# Shaping a minibinder for the anti-sigma-F factor Fin

Target, Fin from Alicyclobacillus (possibly a single domain): MRFEYVCRYCRQKIGAVENPRWSLGDAMERLGLHHLDPDHQQDVIRPREDQIEIQTVCDTCEQAVARHPELLLEGSIIQ

Starting binder, 78 residues: SSYKAEKMSDEQIKEKIKEFEKKVESMKKRIKELEGKEGAEIVIHIYASFIRLHKYLVKFLKEVLERRRRERGGGNNQ

Predicted structure:
């Protein structure tokens, strides 16, 4: 199973973890993703065809939000 | 579509600040519960990132309220 960490705003790949021997449940437990509250799991964990995408925020986008926090209310910082 | 803070009433802004501050405290509590647990590092980083984003937004909303208290007719700048 492959997990890819992606910025939810600019979609830059931040990192990846892959182990062919892991089931989905094994990977969730080993990566600690089951510690996310249910609302956050639905928001952060996005199934794809071959992998699971974990949406977080890269440093560049976090700095952009720091300067323009109103963008969080808009829900859209593309690029 | 952002809008949003500029079109919100003071009461709506205060409600959002309270909501976000409550979420920040809840996530801080989760991080504290997860510290030291093997394999929880990634979730701790995710919550830490969410906390920082919410704090930036709270700071901004508080600045909007302060600006409105200083202005009488929707002036800007200065």
């Amino acid at each position: 199973m492959r997990f890819e960490y992606v910025c939810r705003y600019c979609r830059q790949k931040i990192g990846a973890v892959e182990n062919p021997r892991w089931s989905l449940g094994d990977a969730m437990e080993r990566l600690g993703l089951h510690h996310l509250d249910p609302d956050h799991q639905q928001d952060v964990i996005r199934p794809r065809e071959d992998q699971i995408e974990i949406q977080t925020v890269c440093d560049t986008c976090e700095q952009a939000v720091a300067r323009h926090p109103e963008l969080l209310l808009e829900g859209s910082i593309i690029q | 579509s952002s809008y949003k803070a500029e079109k919100m009433s003071d009461e709506q802004i205060k409600e959002k600040i309270k909501e976000f501050e409550k979420k920040v405290e809840s996530m801080k509590k989760r991080i504290k519960e997860l510290e030291g647990k093997e394999g929880a590092e990634i979730v701790i980083h995710i919550y830490a990132s969410f906390i920082r984003l919410h704090k930036y937004l709270v700071k901004f909303l508080k600045e909007v309220l302060e600006r409105r208290r200083r202005e009488r007719g929707g002036g800007n700048n200065q």

The site on Fin combines a patch around His35, Leu36, Asp37 and His40, an acidic pair at Asp59 and Glu62, and a hydrophobic surface including Val57, Val65, Pro69 and Leu73. The binder lays its second helix across these, with further contacts from helix 1 and its opening loop.

All structures and binding effects described here are computed, not measured. Each candidate is built on the best design so far and compared with it, and only changes that improve on it carry forward.

## 1. A40S

Binder Ala40, in helix 2, grazes target His35. What does adding a hydroxyl do?

Prediction: The modelled interface is essentially unchanged. Serine makes the same marginal contact, and alanine stays.

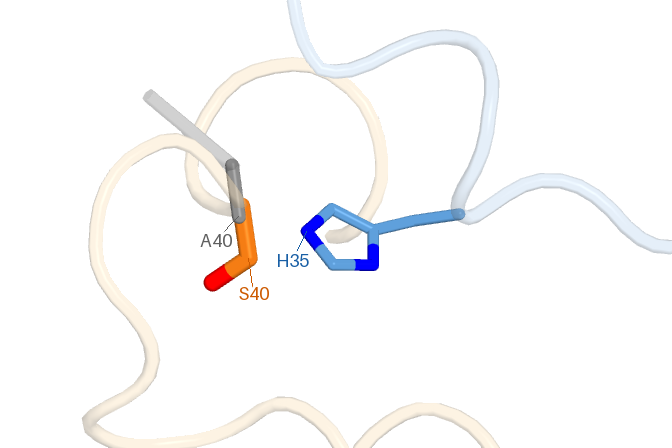
A40S beside target His35, with the old side chain gray, the new one orange and the target blue. Each close-up shows one of several predicted models, with close polar atoms joined by dashes; the description keeps to bonds found in a majority of the models.

## 2. Y3V/A5N/R30G/K37Q

Binder Arg30, in helix 1, hydrogen-bonds to the target's His35 backbone and forms a salt bridge with its Asp37. In the binder's loops, Tyr3 rests on target Glu74, while Ala5 and Lys37 brush target Leu73 and His35, respectively. What follows from replacing all four?

Prediction: The modelled interface deteriorates. The three loop positions disengage, Gly30 only skims target His35, and the binder shifts. Losing arginine's polar bonds is a plausible cause, and glycine may also loosen the helix.

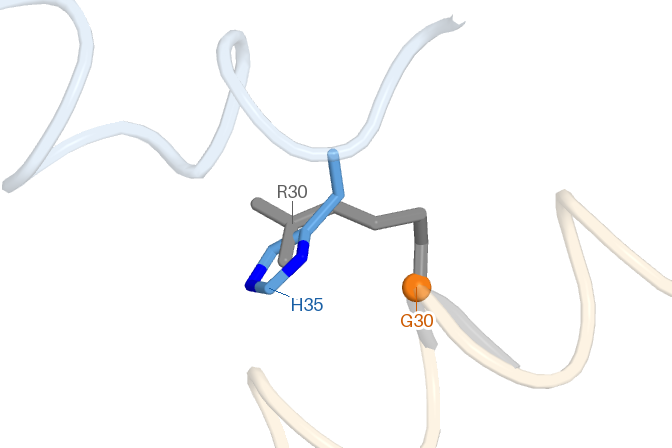
R30G near target His35, with the old binder laid onto the new pose.

## 3. I42K/S49R/L53I

Along binder helix 2, Ile42 touches target Tyr5, Ser49 just reaches target Val57 and Glu62, and Leu53 lies against those two and target Val65. How do two positive charges and a β-branched side chain fare?

Prediction: The modelled interface improves, and all three changes carry forward. Binder Arg49 hydrogen-bonds to the target's Val57 backbone and forms salt bridges with its Asp59 and Glu62. Binder Ile53 adds target Tyr9 to the old contacts, while Lys42 only grazes target Tyr5. Matching the acidic pair probably helps, though no change is tested alone.

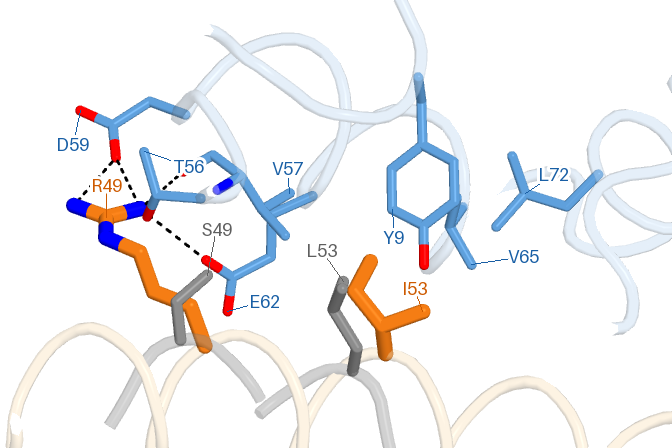
L53I and S49R among target Tyr9, Val57, Asp59, Glu62 and Val65.

## 4. F20V/L34T/A40S/L57S

Binder Phe20, in helix 1, meets target Ile78, and binder Leu34 and Ala40 touch target His35. Leu57, in helix 2, covers target Val65, Leu72 and Leu73. What happens with smaller or more polar residues?

Prediction: This candidate's modelled interface deteriorates. Contact with target His35 survives, but Val20 disengages and Ser57 hardly reaches the target's leucines. Serine is probably a poor partner for that hydrophobic surface.

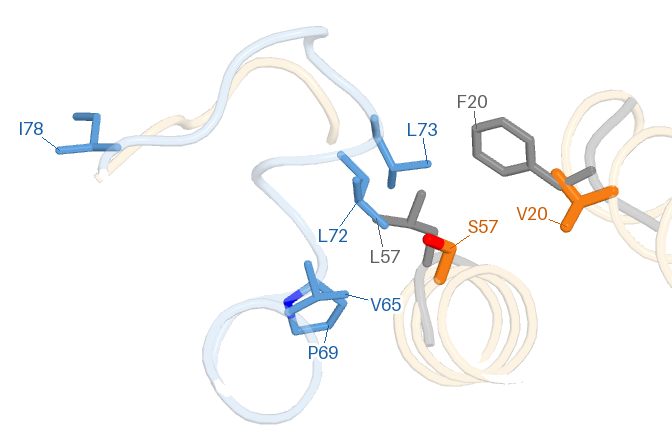
L57S and F20V with target Val65, Leu72, Leu73 and Ile78.

## 5. H54Y

Binder His54, in helix 2, has no lasting contact with the target. Does tyrosine behave differently?

Prediction: With this one change the modelled interface improves, and Tyr54 is kept. It hydrogen-bonds to target Arg8, and binder Met27 now meets target His40. The longer side chain likely spans a gap that histidine cannot.

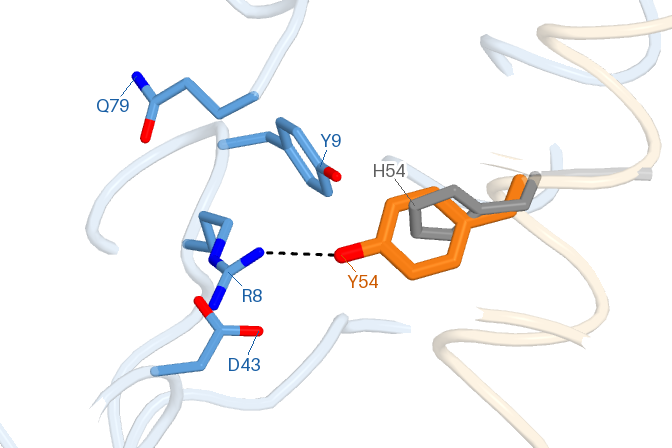
H54Y with target Arg8, Tyr9, Asp43 and Gln79.

## 6. Y3H/R30H/R52N/L57Y

Binder Tyr3 is now free of the target, and Arg30 engages the target's His35 backbone and Asp37. In helix 2, Arg52 pairs with target Glu62 and Leu57 touches target Leu73. How does the site respond to these replacements?

Prediction: The modelled interface deteriorates sharply. All four new residues touch the target, but His30 lacks the backbone bond, and Asn52 trades the salt bridge for a hydrogen bond. Binder Ser26 and Met27 also leave target His40, suggesting that helix 1 is less well seated.

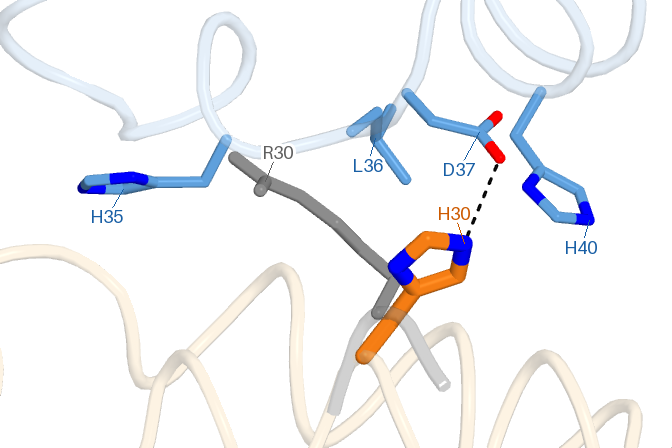
R30H beside target His35, Leu36, Asp37 and His40.

## 7. S26E/R49A/Y56E

Binder Ser26, in helix 1, hydrogen-bonds to target His40. In helix 2, Arg49 bridges the target's acidic pair and Tyr56 covers target Val65 and Ala66. What does a more negative face do?

Prediction: A large deterioration of the modelled interface follows. Glu26 disengages, and Ala49 touches target Val57 without arginine's polar bonds. Glu56 keeps tyrosine's neighbours. Removing a positive charge while adding acid near target Asp59 and Glu62 is probably unfavorable.

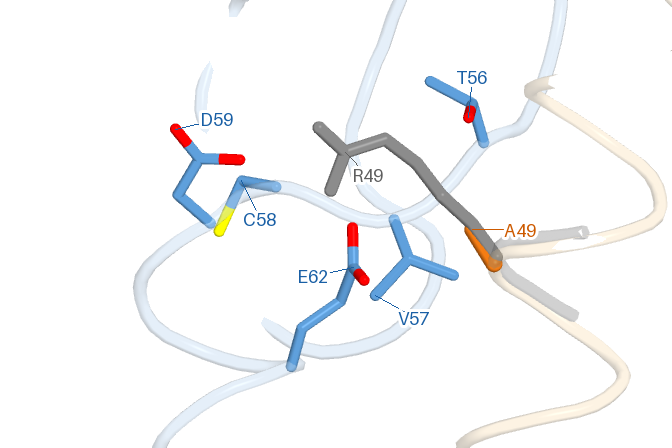
R49A facing target Val57, Asp59 and Glu62.

## 8. S26L/Y47Q/F50Y/I53M

Binder Ser26 and Tyr47 both hydrogen-bond to target His40, and Tyr47 also bonds to the target's Asp37 backbone. Further along helix 2, Phe50 sits against target Arg8 and Gln55 through Val57, and Ile53 against target Tyr9, Val57, Glu62 and Val65. What comes of reworking this central patch?

Prediction: The modelled interface deteriorates. The binder shifts, and Tyr50 gains hydrogen bonds to the target's Arg8 and Gln55 backbone. However, Leu26 and Gln47 lose their predecessors' hydrogen bonds and Met53 loses target Tyr9, which may outweigh the gains.

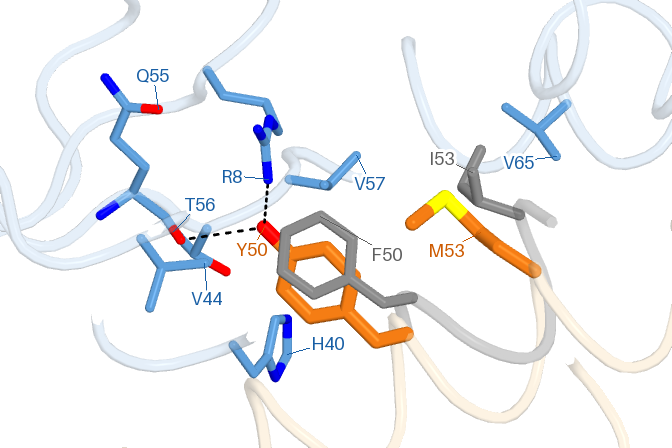
F50Y and I53M among target Arg8, His40, Gln55, Val57 and Val65.

## 9. I13V

Binder Ile13, in helix 1, makes no persistent target contact. Does trimming one carbon matter?

Prediction: The modelled interface holds level, so isoleucine stays. Valine is equally uninvolved, although binder Phe20 loses touch with target Ile78.

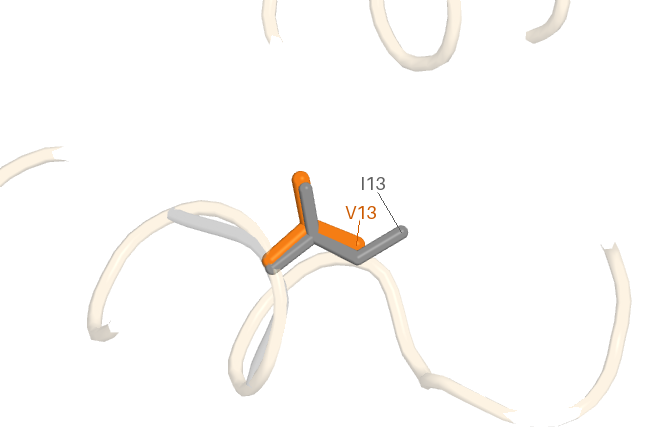
I13V, with no target residue close enough to draw.

## 10. V43Y

Binder Val43, in helix 2, nestles against target Leu33, His35 and Leu36. How does a large aromatic residue do there?

Prediction: The modelled interface deteriorates greatly. Tyr43 gains hydrogen bonds to the target's Tyr5 and Leu31 backbone, but binder Ser26 and Met27 leave target His40, and binder Arg49 loses its backbone bond. The extra bulk seems to disturb the fit elsewhere.

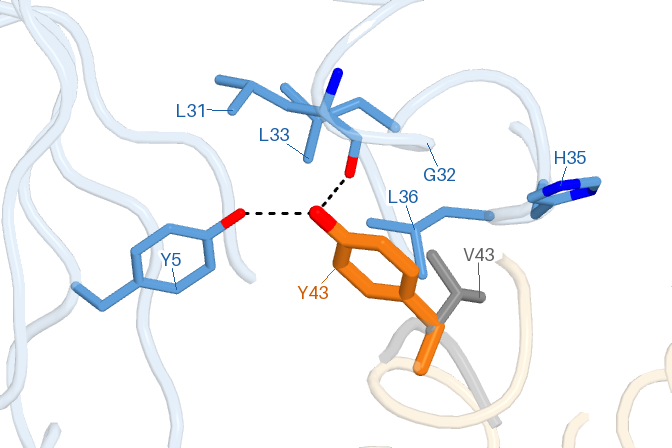
V43Y among target Tyr5, Leu31, Leu33, His35 and Leu36.

## 11. K16T/L34F/F60Q

In binder helix 1, Lys16 bonds to the target's Ile78 backbone and Leu34 touches target His35. Phe60, in helix 2, lies over target Pro69 and Glu70. What happens when these scattered positions change together?

Prediction: The modelled interface deteriorates severely. The binder cannot be placed reliably, so no contacts are available to explain the result.

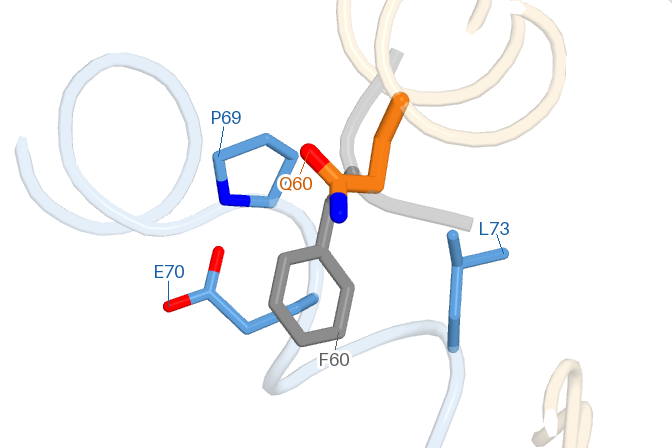
F60Q with target Pro69, Glu70 and Leu73.

## 12. F20V/R30S/Y47N/Y56R

Binder Phe20 touches target Ile78 and Gln79, binder Arg30 and Tyr47 hold the target's His35 to His40 patch, and binder Tyr56 covers target Val65 and Ala66. What is the effect of exchanging three rings and an arginine?

Prediction: The modelled interface deteriorates by a wide margin. The binder moves, Val20 disengages and Asn47 merely brushes target Leu36. Ser30 retains the bond to target His35, and Arg56 gains one to the target's Ala66 backbone. Losing the hydrogen bonds of binder Tyr47 likely contributes.

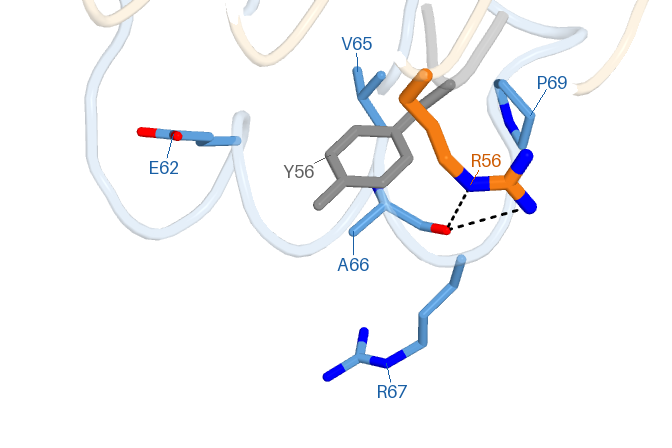
Y56R near target Glu62, Val65, Ala66 and Pro69.

## 13. K42I/F50K/Y56E/N76E

In binder helix 2, Lys42 skims target Tyr5 and Leu31, Phe50 meets target Arg8 and Gln55 through Val57, Tyr56 covers target Val65 and Ala66, and Asn76 has no steady partner. How does a set that swaps both rings for charges fare?

Prediction: There is a steep deterioration in the modelled interface, with no dependable placement of the binder. Lysine near target Arg8 could be repelled, but there are no contacts to confirm this.

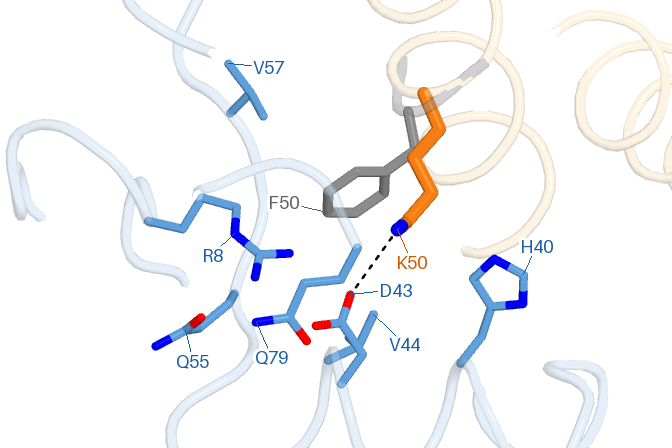
F50K with target Arg8, His40, Val44, Gln55 and Val57.

## 14. S26D/R30F/E38D

Binder Ser26 bonds to target His40, and binder Arg30 to the backbone of target His35, which the binder's loop residue Glu38 grazes. What do two aspartates and a phenylalanine offer?

Prediction: The modelled interface deteriorates. Phe30 leans on target Leu36 and His40, and Asp38 makes a backbone hydrogen bond to target His35, but Asp26 disengages. The new contacts apparently do not replace the lost hydrogen bonds from helix 1.

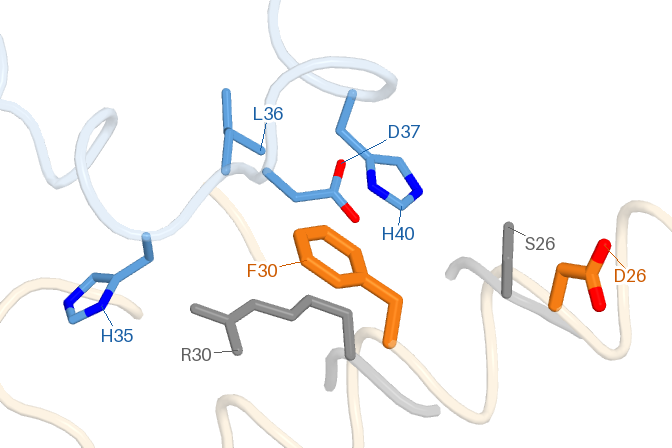
R30F and S26D beside target His35, Leu36, Asp37 and His40.

## 15. K4V/F20K/K37E/H45D

Binder Lys4, in the opening loop, brushes target Leu73, and Phe20 touches target Ile78 and Gln79. Binder Lys37, between the helices, and His45, in helix 2, lack steady partners. What do these peripheral changes bring?

Prediction: The modelled interface improves, and all four carry forward. Val4 settles against target Leu73, and binder Ile53 and Leu57 gain target Leu72. Glu37 grazes target His35, while Lys20 and Asp45 make no lasting contact. Better coverage of the target's leucines may explain the gain, although no single change can be credited.

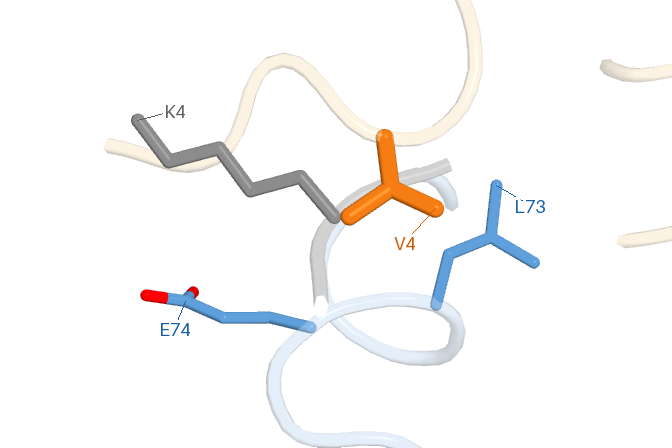
K4V next to target Leu73 and Glu74.

## 16. S2N/K28E/E38K/F60W

In the binder's loops, Ser2 touches target Glu74 and Glu38 skims target His35. Lys28, in helix 1, has no steady partner, and Phe60 covers target Pro69 and Glu70. Does a set with two charge reversals and a larger ring make a difference?

Prediction: The modelled interface stays about the same, and nothing is adopted. Asn2 loses its contact, but the other positions behave as before. Binder position 60 appears to accept either ring.

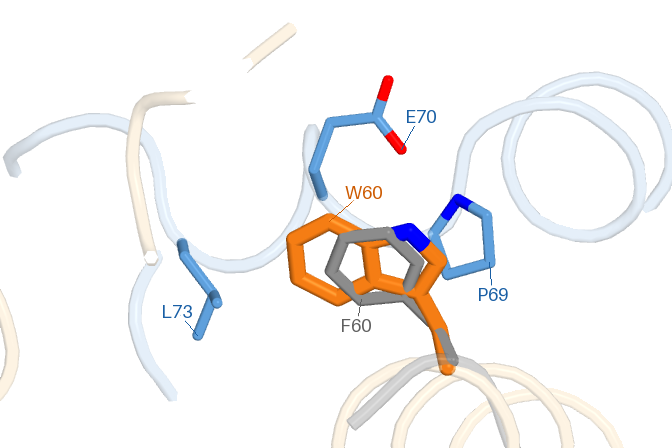
F60W with target Pro69, Glu70 and Leu73.

## 17. R52A

Binder Arg52, in helix 2, forms a salt bridge with target Glu62. What happens without it?

Prediction: Little changes in the modelled interface, and arginine stays. Ala52 still touches target Glu62. The bridge may be dispensable because binder Arg49 pairs with the same glutamate.

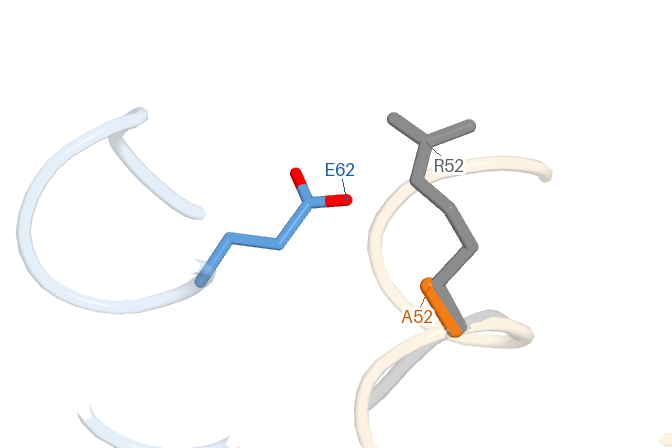
R52A opposite target Glu62.

## 18. A40H

Binder Ala40, early in helix 2, rests against target His35. How does histidine suit the spot?

Prediction: The modelled interface deteriorates. The new ring still meets target His35, but binder Tyr54 loses its bond to target Arg8. Since serine is tolerated in candidate 1, bulk may be nudging the helix.

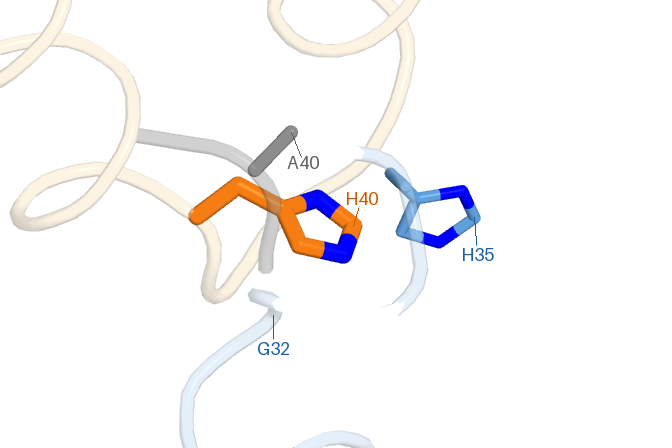
A40H beside target Gly32 and His35.

## 19. S1Y/L34Y/I46Y/Y47T

The binder's terminal Ser1 grazes target Glu74, and its Leu34 touches target His35. In helix 2, Ile46 meets target Val44, and Tyr47 engages target Leu36, Asp37 and His40. What comes of adding three tyrosines and removing one?

Prediction: The modelled interface deteriorates heavily. Tyr1 has no partner, Tyr34 keeps target His35, and Tyr46 turns to target Tyr5 and Thr56. Thr47 touches target His40 without hydrogen bonding, and binder Ser26 switches to target Asp37. The lost bonds around target His40 are again a likely factor.

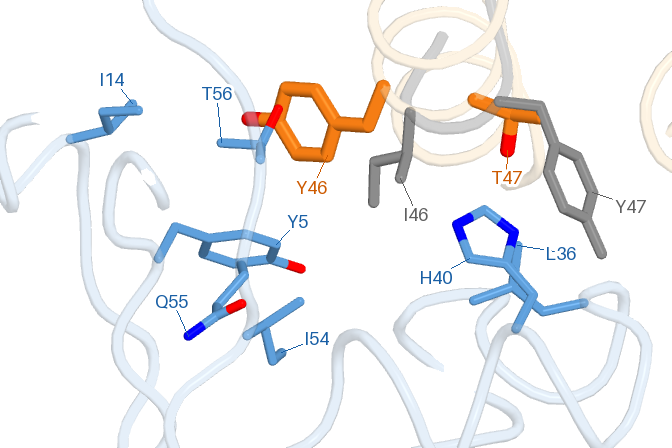
Y47T and I46Y among target Tyr5, Leu36, His40 and Thr56.

## What the predictions favor

The best design overall is candidate 15, which carries K4V/F20K/K37E/I42K/H45D/S49R/L53I/H54Y. Its modelled interface is confidently predicted and far better than the starting one.

Final binder: SSYVAEKMSDEQIKEKIKEKEKKVESMKKRIKELEGEEGAEKVIDIYARFIRIYKYLVKFLKEVLERRRRERGGGNNQ

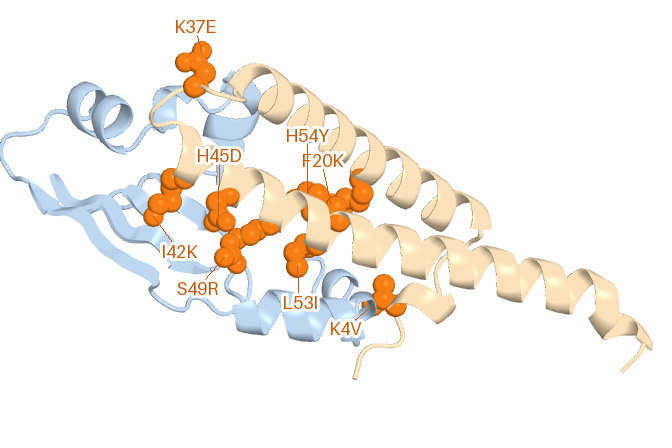
The final complex, with the target pale blue, the binder pale orange and side chains that differ from the start as orange spheres.

The predictions favor an interface carried by binder helix 2, with polar groups long enough to reach their partners. Binder Tyr47 bonds to the target's Asp37 backbone and His40, Arg49 pairs with target Asp59 and Glu62, and Tyr54 reaches target Arg8. Of these, only Tyr54 is tested alone. Binder Ser26 and Arg30 add hydrogen bonds from helix 1, and every candidate replacing either fares worse, though always alongside other changes.

The predictions also favor hydrophobic cover: binder Phe50 and Ile53 around target Val57, binder Tyr56 over target Val65 and Ala66, binder Val4 and Leu57 against target Leu73, and an aromatic ring at binder position 60 over target Pro69. The salt bridge from binder Arg52 appears optional.

They disfavor bulky rings at binder positions 40 and 43, and combinations that shorten Tyr47 or Arg49 or put charges at positions 50 and 56. A new hydrogen bond is not expected to strengthen binding if it comes at the cost of the established fit.